# Fitting a minibinder to a DUF6908 domain

How can a small protein grip a surface where oily side chains lie among charges of both signs? Covering hydrophobic groups can favor binding, but burying a charge without a partner is costly. A site on the DUF6908 domain-containing protein from Lentisphaeria, built largely of strands and loops, posed this problem for a 94-residue minibinder.

Target sequence: MKHLSKNATKIIRKIYDSMNDPKYFQTRGSYARIDNSDGNYMPVSVEKLFHIPTFDDHFVISHAYELNGDLMRDPEMEFAVKDGEFFPITFRQDDCGILQEVLIYRDSDGKPIRYNPRLQKDLVEFAEMWMQNINIQQKLEAI

Starting binder: MPFFFSPDSDITLEELFQKLHPLFRRYILRNFDLPPETVDEIVDRAIERYKEYREKNGLLKSVSDTERFIHREAFSLAAQKLGGPGTVSLDDDD

Here is the predicted structure of the unmutated complex.
């Protein structure tokens, strides 16, 4: 499977760790909101998700903001974690009607058994650019 | 913000499944060339897979987490019905 580069990994690891950082977490270990741009850029939401067999963790990063009480997410990407590497596995963009899934799962227990390498490469390329943008916009100083 | 299940929640899981079933059905029909009867079976199986998961692992933390689980299962079953186009075995990534 295809994972993020070393530079993007430094950035996403800081985002992932924000779920346990008192500066950012909204629910410790489960949900964080990064809003460090003085209102100039969209906040970043990160949420821990259900366990996927063979991976160490599963979580989602989204651009989320509140509009009259509604949560807006556009885009979002789910990641699997294994041995400190980050693997994009889904992509969703609501205003474009896009929903993509990299993995196929065994029905009996939900273990990943197949993946789409071309799709995952495209998601890695998007995530590389997206992590660089978040790093600058939210002043994470991860590189 | 994720909606978490709590003792004070007005929504039950069965009410959630009733709301989500037609959305998952429409999603699968739109993305896969499968007969409607097959899609109905896939969505039903995905919900059953979540119920099996819950019995073993407990209630997921939020409605969003539950929706993502069921959606993932439905997509995976639909893709497998068509032979997993564009996919390779994870054991073949050497």
């Amino acid at each position: 499977m295809k994972h993020l580069s070393k530079n993007a990994t430094k950035i996403i690891r800081k985002i992932y760790d924000s779920m346990n950082d008192p500066k950012y977490f909204q629910t410790r270990g489960s949900y964080a909101r990064i809003d460090n741009s003085d209102g100039n850029y969209m906040p970043v939401s990160v949420e821990k998700l259900f366990h996927i067999p063979t991976f160490d963790d599963h979580f989602v990063i989204s651009h989320a903001y509140e509009l009259n009480g509604d949560l807006m997410r556009d885009p979002e990407m789910e990641f699997a974690v294994k041995d400190g590497e980050f693997f994009p596995i889904t992509f969703r963009q609501d205003d474009c009607g896009i929903l993509q899934e990299v993995l196929i799962y065994r029905d009996s227990d939900g273990k990943p058994i197949r993946y789409n390498p071309r799709l995952q490469k495209d998601l890695v390329e998007f995530a590389e650019m997206w992590m660089q943008n978040i790093n600058i916009q939210q002043k994470l100083e991860a590189i | 913000m994720p909606f978490f299940f709590s003792p004070d929640s007005d929504i039950t899981l069965e009410e959630l499944f009733q709301k989500l079933h037609p959305l998952f059905r429409r999603y699968i029909l739109r993305n896969f060339d499968l007969p409607p009867e097959t899609v109905d079976e896939i969505v039903d199986r995905a919900i059953e897979r979540y119920k099996e998961y819950r019995e073993k692992n407990g209630l997921l933390k939020s409605v969003s987490d539950t929706e993502r689980f069921i959606h993932r299962e439905a997509f995976s079953l639909a893709a497998q019905k068509l032979g997993g186009p564009g996919t390779v075995s994870l054991d073949d990534d050497d």

All structures and binding outcomes here were computed rather than measured.

## 1. R68→K and A79→N

The R68→K, A79→N variant was predicted to bind as tightly as the running best, the starting design. In binder helix 3, K68 kept arginine's packing on target L49 and V60 and its salt bridge to E76, though not that to E78. N79, like alanine, rested on target I104. Neither replacement was kept.

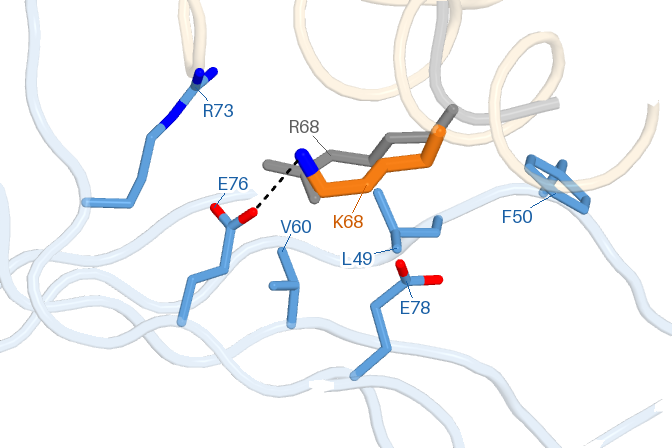
R68→K near target L49, V60, E76 and E78, with the old side chain gray, the new one orange and target residues blue. Dashes in these pictures mark polar contacts in a single prediction; the text counts only contacts that most of the models share.

## 2. S76→T

With the running best as the baseline, S76→T left predicted affinity about level. Both hydroxyl-bearing side chains in helix 3 packed on target Y105 and hydrogen-bonded to its backbone. The extra methyl apparently added little, and serine stayed.

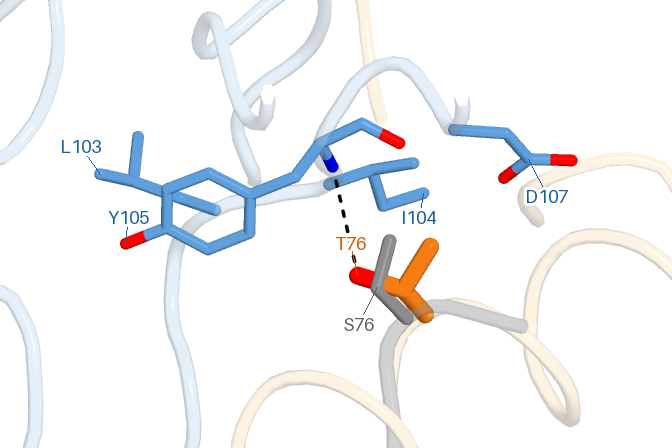
S76→T beside target I104 and Y105.

## 3. E67→H

Next to the running best, the E67→H variant was predicted to bind worse. Both residues only grazed target R92 from helix 3, so direct contacts did not explain the loss. Removing a negative charge near an arginine may have mattered. Glutamate was retained.

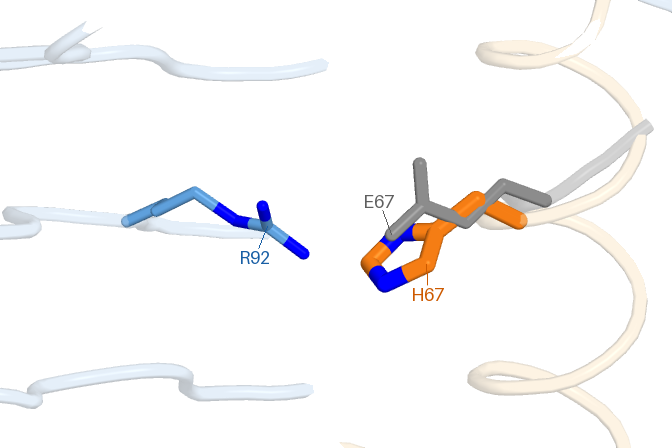
E67→H near target R92.

## 4. G84→Y

Predicted binding by the G84→Y variant surpassed that of the running best. This loop glycine had scarcely reached target I104, whereas tyrosine packed against I104 and R114. The added surface presumably outweighed the contacts that binder A79 and Q80 lost with target I104 and Y105. This variant became the running best.

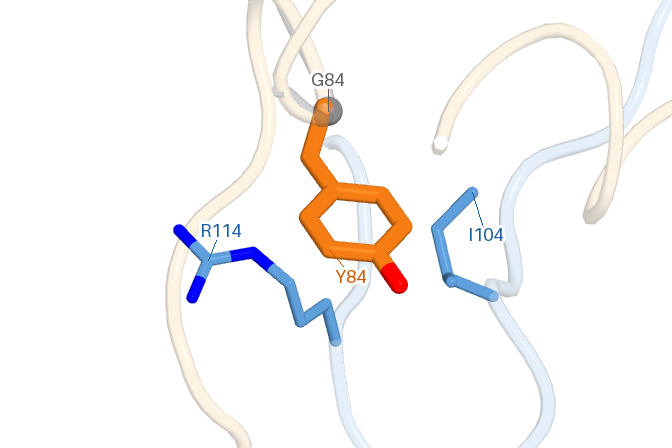
G84→Y beside target I104 and R114.

## 5. S64→A and D65→P

After S64→A and D65→P, the modelled binder held the target more loosely than the running best did. Alanine gave up serine's hydrogen bond to target E47. Proline lost aspartate's packing on target L49 and F50 and its hydrogen bond to the F50 backbone. Neighboring binder L60 and S62 also lost contacts, suggesting a disturbance around the start of helix 3. Both replacements were dropped.

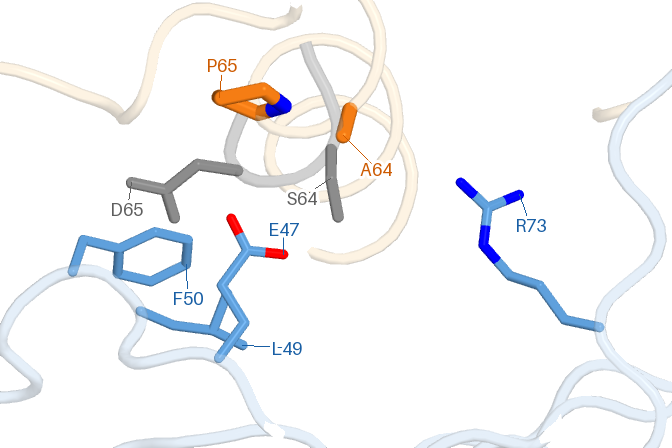
S64→A and D65→P near target E47, L49 and F50.

## 6. F69→Y

The F69→Y variant was expected to bind as tightly as the running best. Either ring packed on target F50 from helix 3, and the added hydroxyl found no partner. Phenylalanine remained.

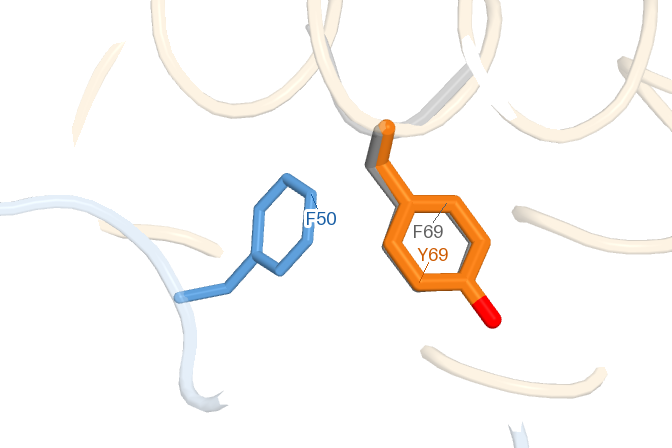
F69→Y beside target F50.

## 7. F5→Y and R68→F

Together, F5→Y and R68→F kept computed affinity at the level of the running best. Neither loop residue at position 5 made lasting target contact. F68 gave up arginine's salt bridges but packed on target L49, V60, E76 and E78, suggesting that positive charge was dispensable here. Neither replacement was adopted.

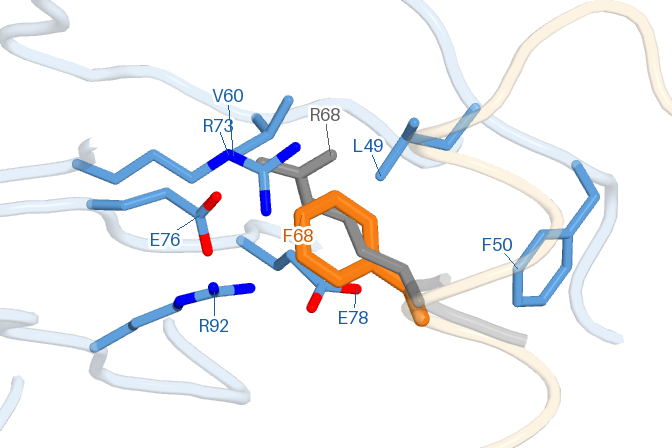
R68→F among target L49, V60, E76 and E78.

## 8. R49→D and R68→I

Next to the running best, the R49→D, R68→I variant was predicted to bind better. I68 traded salt bridges for packing that reached target F50 as well as L49 and E78, plausibly a good fit for a branched hydrocarbon. In helix 2, D49 replaced a salt bridge to target D107 with a like-charge approach, while binder R45 paired with D107 instead. Neither replacement could be credited alone, and both were carried forward with Y84.

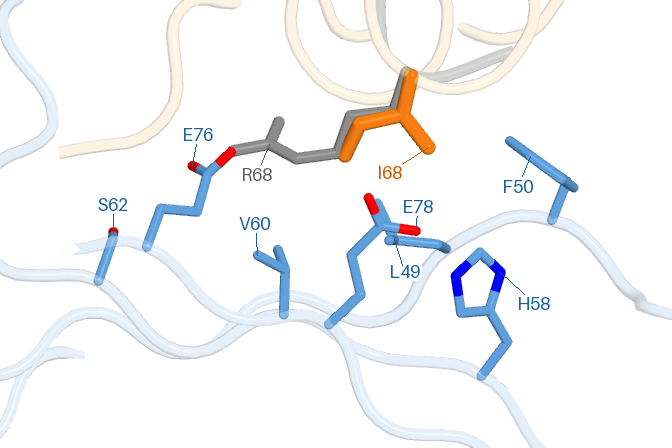
R68→I among target L49, F50 and E78.

## 9. F4→Y and D65→Q

Predicted binding by the F4→Y, D65→Q variant resembled that of the running best. Q65 exchanged aspartate's repulsion with target E47 for hydrogen bonds to E47 and the K48 backbone. In the N-terminal loop, however, Y4 only brushed target Y31, against which phenylalanine had packed. The effects may have cancelled, and neither replacement was kept.

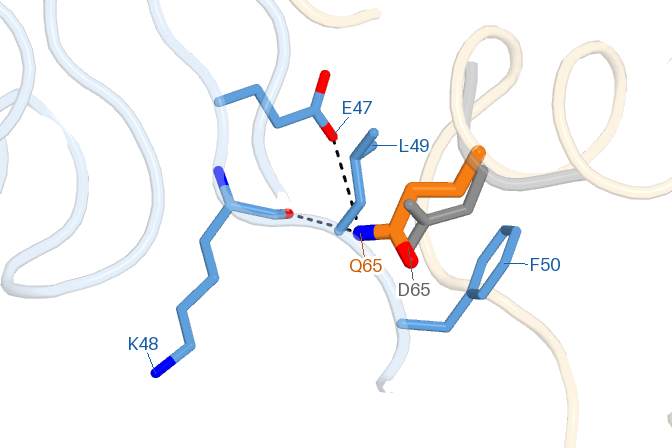
D65→Q near target E47, K48 and L49.

## 10. R30→Q and D49→H

After R30→Q and D49→H, the modelled binder held on about as tightly as the running best. In helix 1, Q30 lost arginine's hydrogen bonds to the backbone of target C96 and G97. H49 hydrogen-bonded to target D107, relieving the like-charge approach and perhaps compensating. The running best stood.

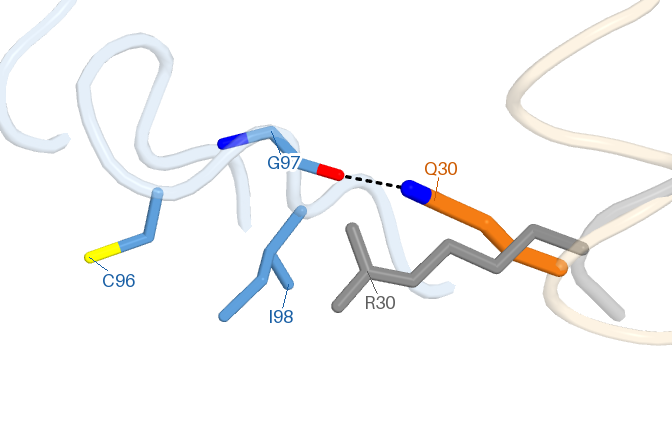
R30→Q near target C96 and G97.

## 11. F4→A and F69→W

The F4→A, F69→W variant was predicted to bind as tightly as the running best. Alanine lost the contact with target Y31, while tryptophan preserved aromatic packing on target F50. A larger ring thus appeared to fit at position 69, but the pair was not retained.

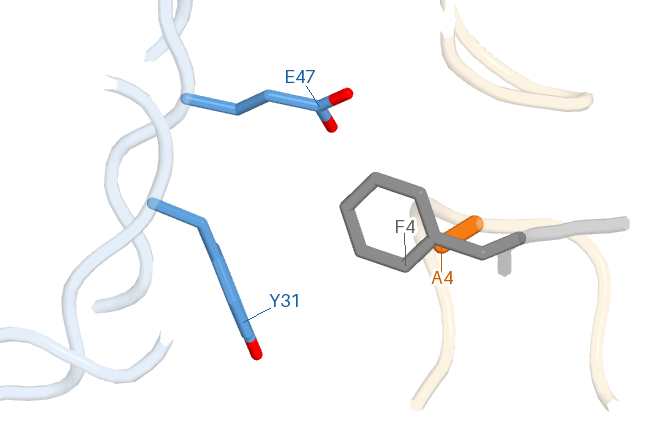
F4→A near target Y31 and E47.

## 12. F69→Y and L77→D

Against the running best, F69→Y with L77→D sharply lowered predicted affinity. The binder shifted on the target, and position 69 lost target F50. Since tyrosine had been tolerated earlier, D77 was the likelier cause. Leucine had lain just within reach of target D107, so aspartate may have been repelled or may have destabilized helix 3. Both were discarded.

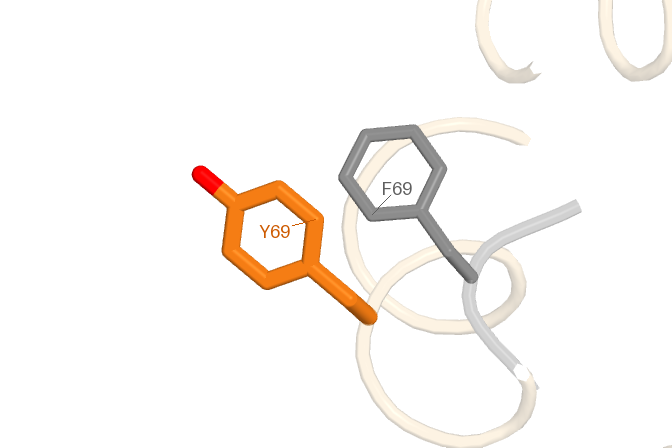
F69→Y with the old binder laid onto the new pose and no target residue near enough to draw.

## 13. P2→A

Next to the running best, the P2→A variant was expected to bind equally well. Proline's packing on target Y31 and E47 disappeared, suggesting that this end of the chain contributed little. Proline stayed.

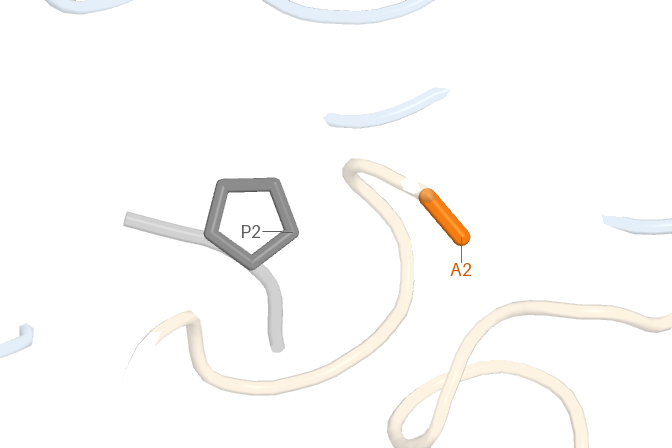
P2→A with the old binder laid onto the new pose and no target residue near enough to draw.

## 14. E67→M and A79→V

Predicted binding by the E67→M, A79→V variant trailed far behind the running best. By now, binder E67 formed salt bridges with target R73 and R92, which neutral methionine could not replace. V79 made fuller contact with target I104 than alanine had. The lost charge pairing was the more evident suspect, though valine also suits helices less well. Neither was kept.

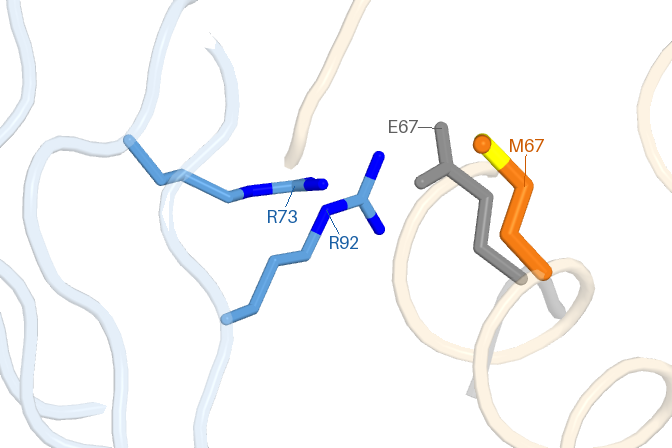
E67→M near target R73 and R92.

## 15. E67→Q and F75→V

After E67→Q and F75→V, the modelled binder held on more loosely than the running best. Glutamine matched glutamate's shape but lacked its charge, and the salt bridges to target R73 and R92 vanished. In helix 3, the smaller V75 kept contact with target E101 but lost I104. Either could have contributed, and both were dropped.

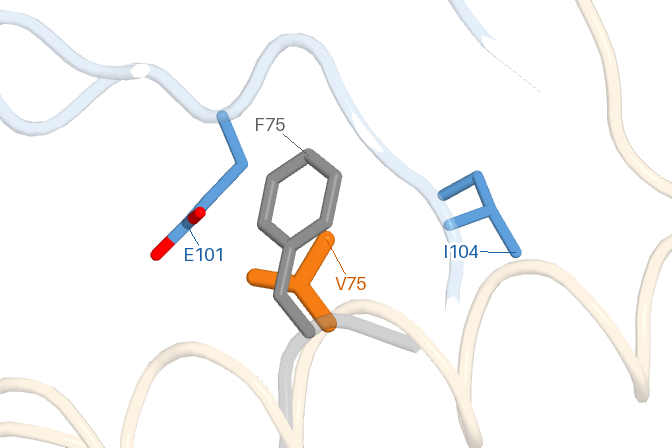
F75→V beside target E101 and I104.

## 16. E67→A and I68→E

The E67→A, I68→E variant was predicted to bind far less tightly than the running best. Alanine removed the salt bridges to target R73 and R92. E68 lost contact with target F50 and brought negative charge close to target E76 and E78. Moving the acid one position along apparently exchanged attraction for repulsion. Neither replacement was retained.

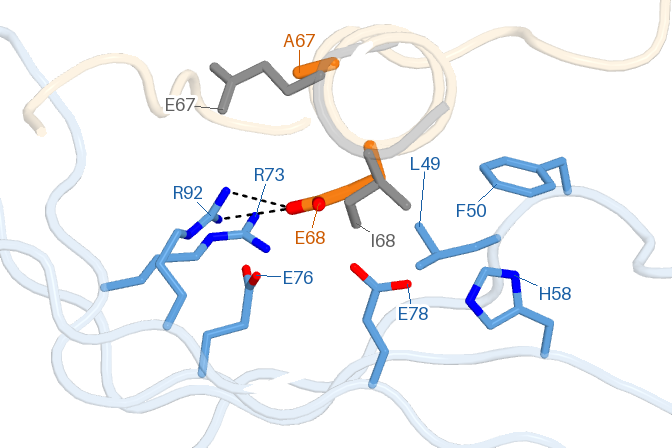
E67→A and I68→E near target F50, R73, E76, E78 and R92.

## What this target wants from a binder

The best design was variant 8, carrying R49→D, R68→I and G84→Y. It was predicted to bind far better than the starting design, with a confidently modelled interface.

Final binder: MPFFFSPDSDITLEELFQKLHPLFRRYILRNFDLPPETVDEIVDRAIEDYKEYREKNGLLKSVSDTEIFIHREAFSLAAQKLGYPGTVSLDDDD

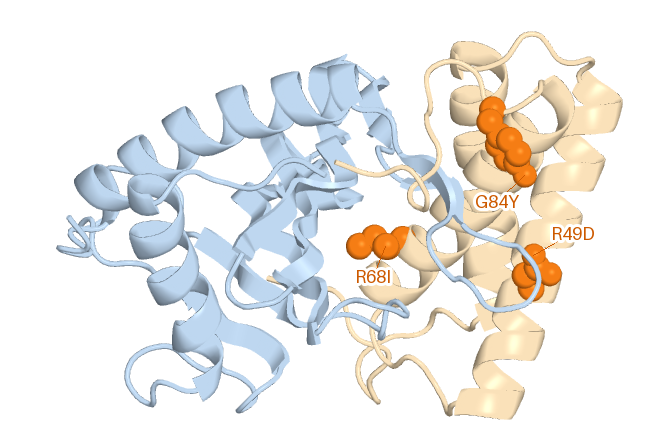
The final complex, with the target pale blue, the binder pale orange and side chains that differ from the start as orange spheres.

The predictions favored a helix 3 with glutamate at 67 facing target R73 and R92, and isoleucine at 68, tested alongside D49, covering target L49 and F50. Position 69 accepted several aromatics against target F50, while 76 accepted either small hydroxyl residue at the target's Y105 backbone. The only gain from a single replacement came from tyrosine at 84, against target I104 and R114.

Binder T87, V88 and L90 also lay along target residues 112–117, with backbone hydrogen bonds, but were never varied. The binder's N-terminal contacts appeared dispensable.

The predictions argued most consistently against removing the charge at 67. On the weaker evidence of paired replacements, they also disfavored acids at 68 or 77, valine in place of F75, and alanine with proline at 64 and 65.